# A nanobody against L-threonylcarbamoyladenylate synthase

The target was L-threonylcarbamoyladenylate synthase from Chloroflexota.

Target sequence: MIKTRILSINDPQAIPASKRIIQQGGLIAFPTDTIYGVACDVFNPQAIEAIYAAKGRPVEKALPVLIGDYHQLAELILNPDRRLERITAAFWPGPLTLVLRKNHKIPHQLSADVTIGVRMPNLDFTLTLLRETGPLATTSANRFRGPNPVDANDVIAQLGGRIDLLIDGGVTPGQTASTVADLTGRDIRILRPGPISLADLQSVAIDE

Starting nanobody, numbered sequentially along the chain: EVQLVESGGGLVQAGGSLRLSCVASGITIKNRIMAWYRQPPGNERDWVATILLGWTFYADSVKGRFTVSRDNAKNTLYLQMNSLEPEDTATYYCWDNASEIWGQGTLVTVSS

Predicted structure:
Amino acid sequence: MIKTRILSINDPQAIPASKRIIQQGGLIAFPTDTIYGVACDVFNPQAIEAIYAAKGRPVEKALPVLIGDYHQLAELILNPDRRLERITAAFWPGPLTLVLRKNHKIPHQLSADVTIGVRMPNLDFTLTLLRETGPLATTSANRFRGPNPVDANDVIAQLGGRIDLLIDGGVTPGQTASTVADLTGRDIRILRPGPISLADLQSVAIDE
Amino acid sequence: EVQLVESGGGLVQAGGSLRLSCVASGITIKNRIMAWYRQPPGNERDWVATILLGWTFYADSVKGRFTVSRDNAKNTLYLQMNSLEPEDTATYYCWDNASEIWGQGTLVTVSS
Repeated sequence: MIKTRILSINDPQAIPASKRIIQQGGLIAFPTDTIYGVACDVFNPQAIEAIYAAKGRPVEKALPVLIGDYHQLAELILNPDRRLERITAAFWPGPLTLVLRKNHKIPHQLSADVTIGVRMPNLDFTLTLLRETGPLATTSANRFRGPNPVDANDVIAQLGGRIDLLIDGGVTPGQTASTVADLTGRDIRILRPGPISLADLQSVAIDE
Repeated sequence: EVQLVESGGGLVQAGGSLRLSCVASGITIKNRIMAWYRQPPGNERDWVATILLGWTFYADSVKGRFTVSRDNAKNTLYLQMNSLEPEDTATYYCWDNASEIWGQGTLVTVSS
């Protein structure tokens, strides 16, 4: 068990401390536009394994990745097509996770498949954090199958002593998870329904 | 077989301009993530610019002076280099993300 440090979202050390911990292979939790997430460096296999251990999460369940800026896609994905540009222009930042072809250098511990789920969350603090840390392997900040963590107390109750840092940003909306859409094939596939429908995606993905 | 061939390097005075070309064969570059890197003499290879679909990204040291672009009809990636400085002296390499193939490089020398 380790001591979990807690910093307010308004603390000037929140982002510098997060960056340092991520660089050292540690685990941080922070608010998102839905619920609190727990995260690590996407390229560090040991840090990825530590998320699974902290949550008791099955290793076969891949971790999605959060990004703060579009340039971060270049190191995460392979062979995108123009639907990506059109869809993200319309729906990112927002409640849309896109399943894309995975860059070879992403550890298999994050995803054993040839794909990776990526989302740009709609919360200004979290976007700023992600720009400073780089892309983060991120999942809900709870024990596997535990209740959704909508505030810092929920995170501490489930992951206290198992993570290095928690950024307290108050209460998150707590709403259901993002839409998950697979863009790896010719047709867009909804893997998980959410606020953005297949019709919404198809309306902007049309390209000659 | 994937092959990237850079050209357009040479000797140029400080303040001058050059355009580098990278002709690809064995792949279609249209939707690929591609980049320019450079290796100054006696130093490590440094990232310069990346093109991802319609997005372009630049190292701080070249922002505002360099522009990456592509011509899909010619299957060619370009690097337009303006306001060149002696620090820009390097061998410039084209790189394809998906194949992880590098070109042979083209030397740029910027004299003071």

All structures and binding effects described here were computed, not measured, and may be mistaken.

## CDR1 and CDR2 around target Ala74

The first round made the change Ile33→Leu in the binder's CDR1, and it was predicted to weaken binding greatly. Ile33 had rested against the target's Ala74, Ile77 and Pro80, a nonpolar patch where a helix gives way to a loop. With leucine, the binder could not be placed reliably, so there were no new contacts to examine. The two side chains are the same size but branch at different carbons, which suggested that shape mattered here. The starting sequence remained the working design.

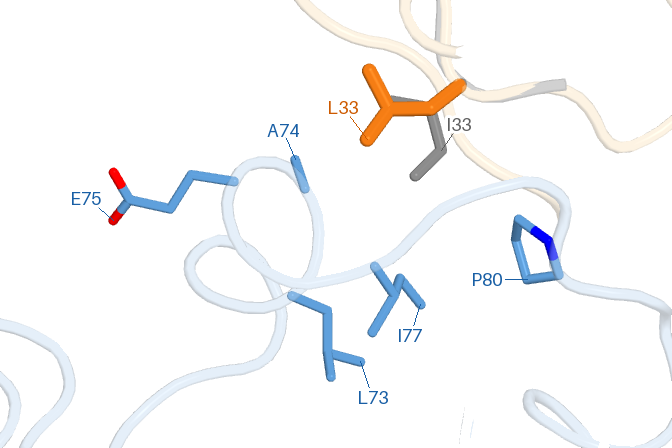
Ile33→Leu, with the variant laid onto the earlier pose, showing the old side chain in gray, the new one in orange and target Leu73, Ala74, Glu75, Ile77 and Pro80 in blue. The close-ups each come from a single predicted structure, whose polar contacts are dashed; the text counts only contacts that most of the models share.

Round two tried Ile33→Gly at the same position, and the modelled interface deteriorated sharply. Again no trustworthy arrangement of the two proteins emerged. Glycine has no side chain, so it presumably left the nonpolar patch uncovered, and it may also have loosened the binder's backbone. Isoleucine stayed.

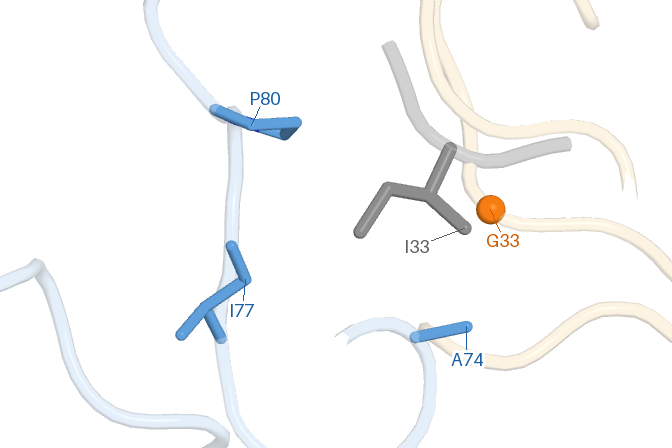
Ile33→Gly beside target Ala74, Ile77 and Pro80.

In round three, Leu52→Ile in CDR2 was predicted to strengthen binding greatly. Old and new residues both lay against Leu73 and Ala74 on the target helix, so the differences appeared elsewhere. Binder Asn31 now met target Pro80, and hydrogen bonds formed from binder Arg32 to target Asn79 and from binder Thr50 to target His71. Isoleucine branches close to the backbone and may have seated the loop in a way that suited its neighbours. This variant became the working design.

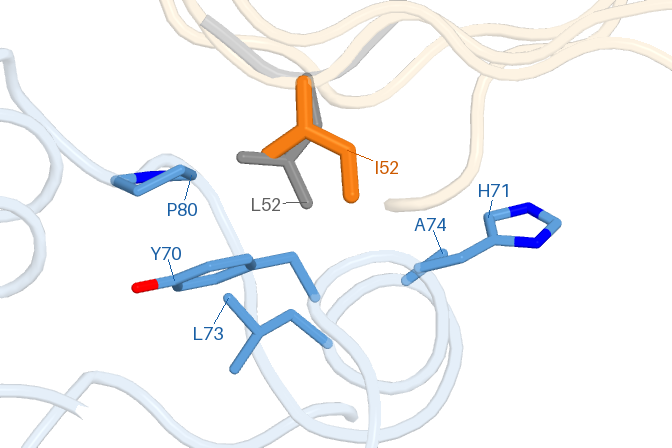
Leu52→Ile among target Tyr70, His71, Leu73, Ala74 and Pro80.

## CDR3 beside target His104

Round four brought Ala98→Ser in CDR3, a change predicted to be neutral. The alanine had only grazed the target's loop residues Leu78, Asn79 and His104, whereas the serine made a backbone hydrogen bond with His104. Binder Asn31 also gained contact with target Asp81, but binder Arg32 lost its bond to target Asn79. The gains and the loss plausibly cancelled, and the change was not kept.

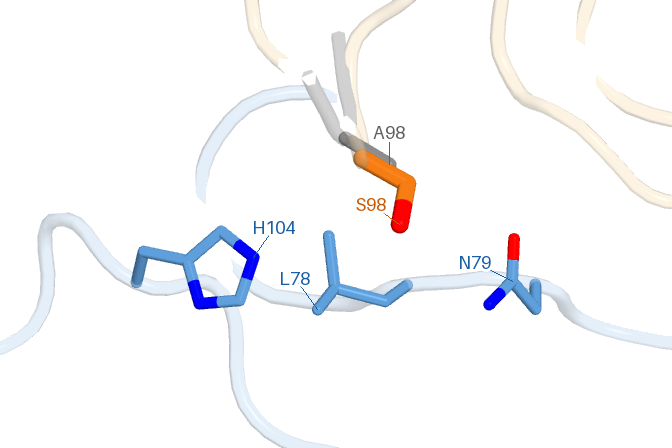
Ala98→Ser near target Leu78, Asn79 and His104.

Glu100→Thr, further along CDR3, came in round five and was predicted to be harmless. The glutamate had leaned on target His104 and hydrogen-bonded to it, while threonine formed no lasting contact. That interaction therefore seemed dispensable in this design, perhaps because water could satisfy the same polar groups. With nothing gained, the working design retained glutamate.

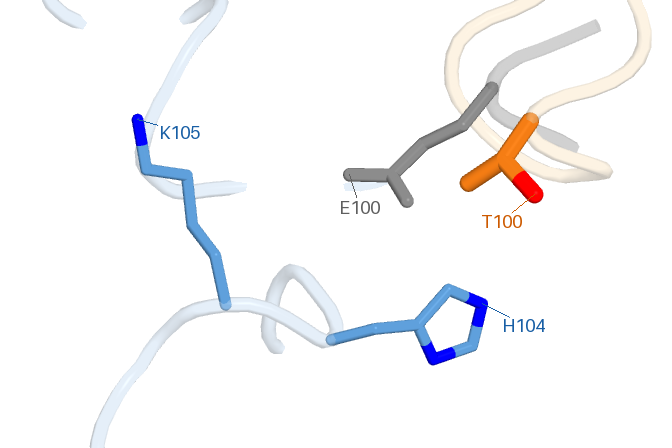
Glu100→Thr with target His104 and Lys105.

## The nonpolar contacts of CDR1 and CDR2

Round six repeated Ile33→Leu, now with Ile52 in the binder, and it was predicted to be strongly deleterious. Ile33 had still been covering target Ala74, Ile77 and Pro80, and leucine once more left the binding orientation uncertain. Seeing this in both backgrounds supported the idea that the patch was selective for shape. The change was discarded.

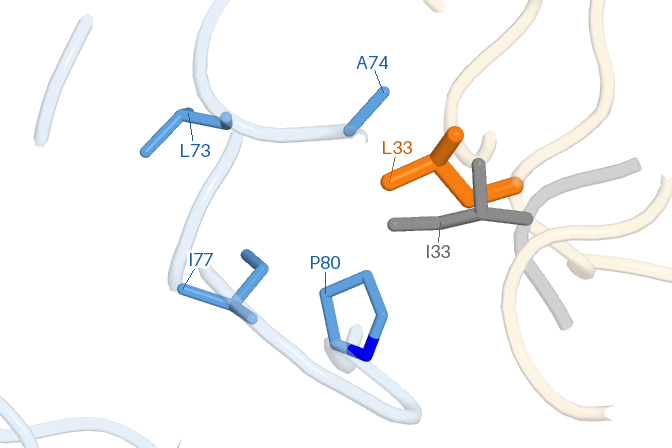
Ile33→Leu beside target Leu73, Ala74, Ile77 and Pro80.

With Leu53→Ser in CDR2, the change of round seven, the modelled interface deteriorated severely. Leu53 had nestled against target Pro80, Asp81, Leu84 and Glu85, where the loop runs into the next helix. Even acidic residues offer carbon atoms for a leucine to lie against. The serine variant had no dependable placement, probably because a small polar group could not cover that surface. Leu53 was retained.

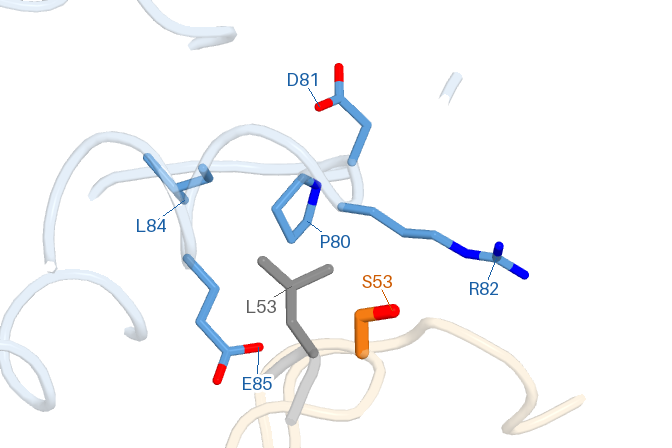
Leu53→Ser with target Pro80, Asp81, Arg82, Leu84 and Glu85.

Round eight made Phe57→Gly, also in CDR2, and binding was predicted to weaken greatly. The phenyl ring had lain against target Tyr70 and His71, both natural partners for an aromatic group, and glycine kept no stable contact. The contacts that binder Asn31, Arg32 and Thr50 had gained in round three vanished too, although binder Asn97 acquired a hydrogen bond to the backbone of target Ile77. The ring apparently helped to position more than its own corner of the interface, and it stayed.

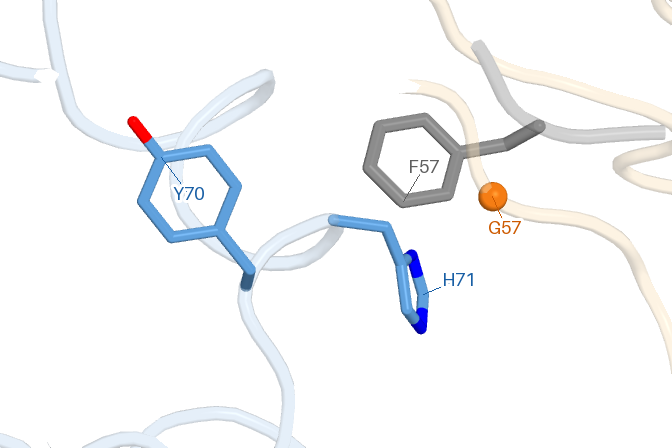
Phe57→Gly opposite target Tyr70 and His71.

In round nine, Ile33→Val was predicted to be harmful, though less so than leucine or glycine had been. Valine still touched target Ala74 and Pro80 but no longer reached Ile77, and a new hydrogen bond from binder Asn97 to target Asn103 did not compensate. Valine branches like isoleucine and is one carbon smaller, so the position seemed to need both the early branch and the full length. The working design was unchanged.

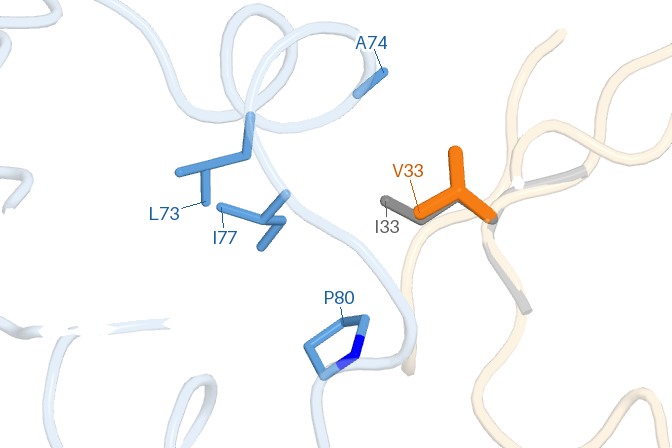
Ile33→Val beside target Leu73, Ala74, Ile77 and Pro80.

## CDR3 and CDR2 at the target's loops and flanking helices

Round ten introduced Glu100→His in CDR3, which was predicted to be very harmful. Where glutamate had bonded to target His104, the histidine variant gave no credible bound structure. Losing that bond could hardly be the whole reason, since threonine had lost it without penalty. The ring may have been hard to accommodate, but the contacts did not settle the matter. Glutamate stayed.

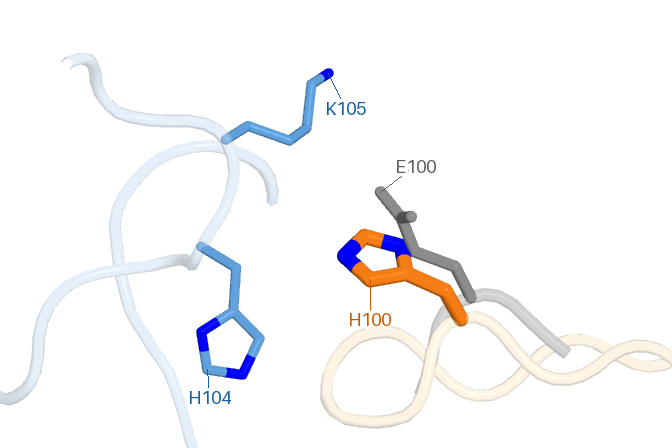
Glu100→His with target His104 and Lys105.

Leu53→Ile in CDR2 followed in round eleven and was predicted to weaken binding drastically. Leucine's fit against target Pro80, Asp81, Leu84 and Glu85 gave way to a complex with no well-defined orientation. Taken with the serine result, this suggested that the site needed leucine's particular shape as well as its nonpolar character. The same swap had thus produced opposite predictions at adjacent binder positions, 52 and 53, and here it was dropped.

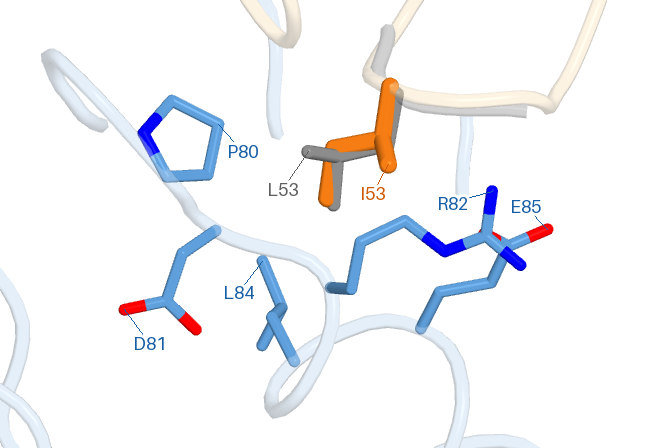
Leu53→Ile with target Pro80, Asp81, Arg82, Leu84 and Glu85.

After Ala98→Ile in round twelve, the modelled interface deteriorated. The larger CDR3 side chain pressed on target Leu78, which alanine had only brushed. Binder Trp95 also reached target Ala74, and binder Asn97 added backbone-mediated hydrogen bonds with target Ile77 and Asn103. However, the round-three contacts of binder Asn31, Arg32 and Thr50 were lost. The branched bulk may have tilted the binder, buying local packing at a greater cost elsewhere, and the change was set aside.

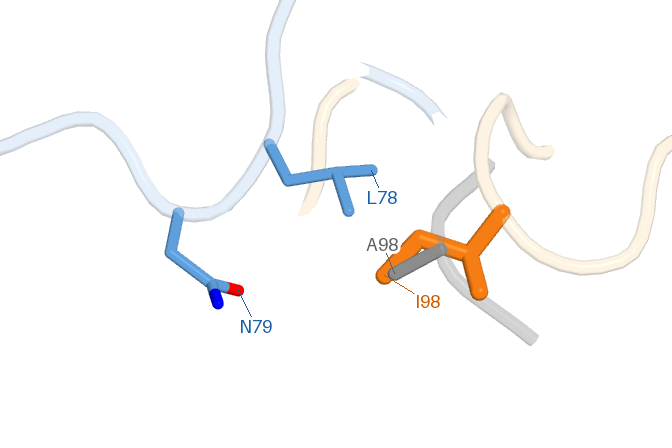
Ala98→Ile near target Leu78 and Asn79.

Round thirteen made Gly54→Ser in CDR2, and this was predicted to be beneficial. Glycine had scarcely met target Glu85, but serine hydrogen-bonded to it, and a small hydroxyl donor is a good match for a carboxylate. Over in CDR3, binder Asn97 gained a bond to the backbone of target Ile77, and binder Ala98 gained a backbone bond with target His104. The added polar link probably helped to settle the binder, and Ser54 joined Ile52 in the working design.

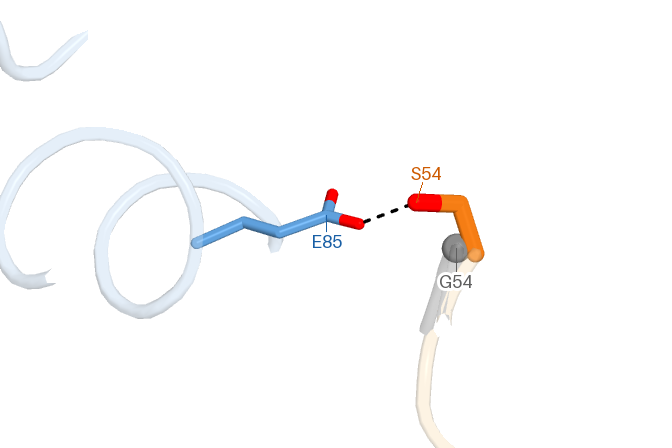
Gly54→Ser beside target Glu85.

Ala98→Asn, in round fourteen, was predicted to strengthen binding. Asparagine preserved the backbone bond with target His104, rested against target Leu78, and added hydrogen bonds to target Asn79 and His104. Its amide can both donate and accept, so it seemed to combine reach that serine had lacked with polarity that isoleucine had lacked, although those were tried before Ser54 was present. Asn98 was carried forward.

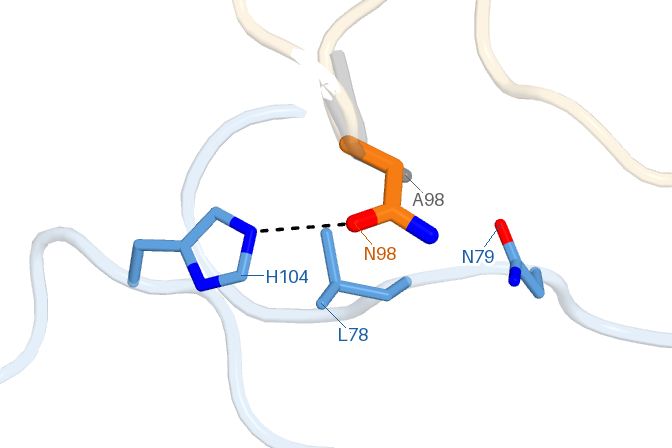
Ala98→Asn near target Leu78, Asn79 and His104.

In round fifteen, the neighbouring change Asn97→Gln was predicted to leave binding much as it was. Both amides hydrogen-bonded to the backbone of target Ala74 and Ile77, although with glutamine, binder Asn98 lost its backbone bond with target His104. The site evidently had room for a longer side chain bearing the same group. The working design kept Asn97.

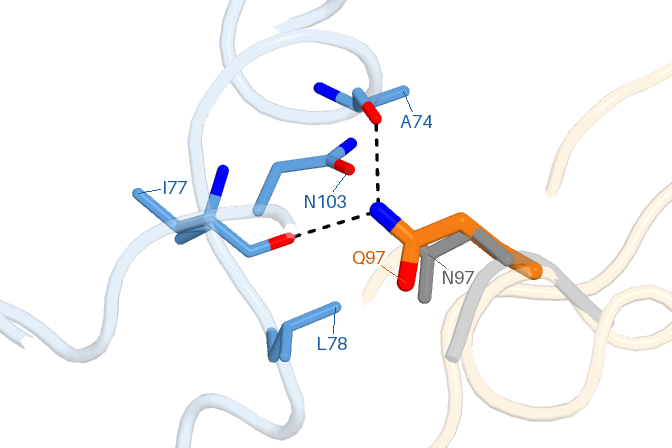
Asn97→Gln among target Ala74, Ile77, Leu78 and Asn103.

Round sixteen tried Glu100→Asp, and the modelled interface deteriorated greatly. By now the glutamate lay against target His104 without a hydrogen bond, and the shorter aspartate merely skimmed target Lys105. Binder Asn31 also left target Pro80, and binder Asn98 lost its bond to target Asn79. Because threonine had earlier done without His104, one possibility was that a charge held nearer the backbone disturbed CDR3, which now carried Asn98. The change was not adopted.

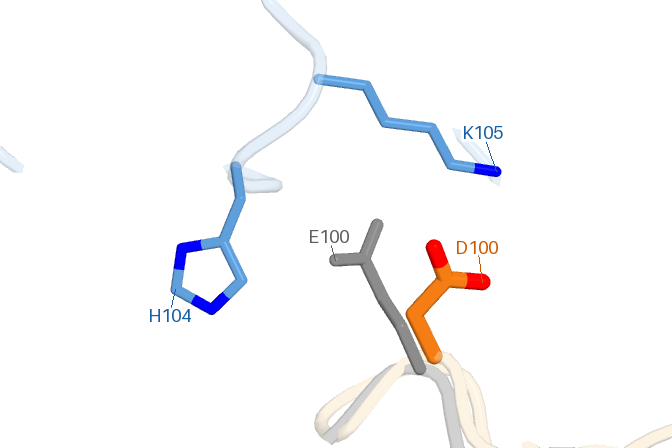
Glu100→Asp with target His104 and Lys105.

Phe57→Met in CDR2, the change of round seventeen, was predicted to be deleterious, though less so than glycine had been. Methionine still touched target Tyr70 and His71, and binder Ile52, Leu53 and Trp95 gained contact with target Pro80, Arg82 and Ala74, respectively. Yet binder Asn31 came away from target Asn79 and Pro80, and binder Thr50 lost its bond to target His71. A flexible chain seemed only a partial substitute for a flat, rigid ring, and Phe57 stayed.

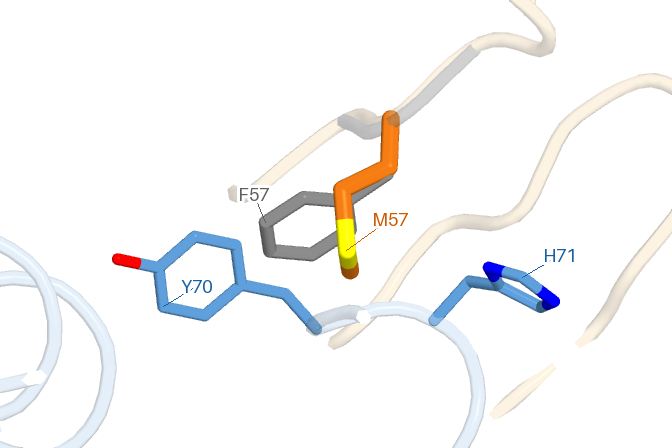
Phe57→Met opposite target Tyr70 and His71, with the old binder laid onto the new pose.

## The interface as a whole

The best design was the one from round fourteen, carrying Leu52→Ile, Gly54→Ser and Ala98→Asn. It was predicted to bind far better than the starting nanobody, and its interface was modelled with confidence.

Final sequence: EVQLVESGGGLVQAGGSLRLSCVASGITIKNRIMAWYRQPPGNERDWVATIILSWTFYADSVKGRFTVSRDNAKNTLYLQMNSLEPEDTATYYCWDNNSEIWGQGTLVTVSS

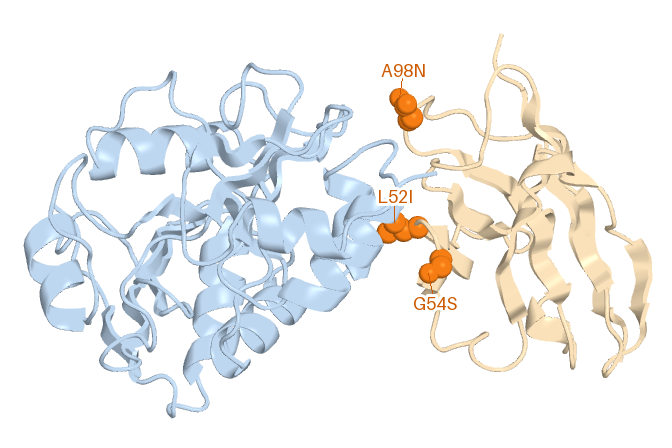
The final complex, with the target in pale blue, the binder in pale orange and the side chains that differ from the start as orange spheres.

So what did this target want from a binder? The predictions favored a precisely shaped nonpolar core: binder Ile33 on target Ala74, Ile77 and Pro80, binder Ile52 on target Ala74, and binder Leu53 between target Pro80 and Leu84. They also favored the aromatic ring of binder Phe57 against target Tyr70 and His71. Binder Trp55 and the framework residue Trp47 added packing nearby, although neither was varied.

Around that core, the predictions favored polar groups that could reach a partner: binder Ser54 for target Glu85, either amide at binder position 97 for the target backbone, and binder Asn98 for target Asn79 and His104. At binder position 100, glutamate served and threonine was tolerated when tried, but histidine and aspartate were strongly disfavored. The other things to avoid were branched nonpolar bulk at position 98, loss of the ring at 57, and any shrinking or rebranching at 33 and 53, where even exchanging leucine and isoleucine was predicted to weaken binding greatly.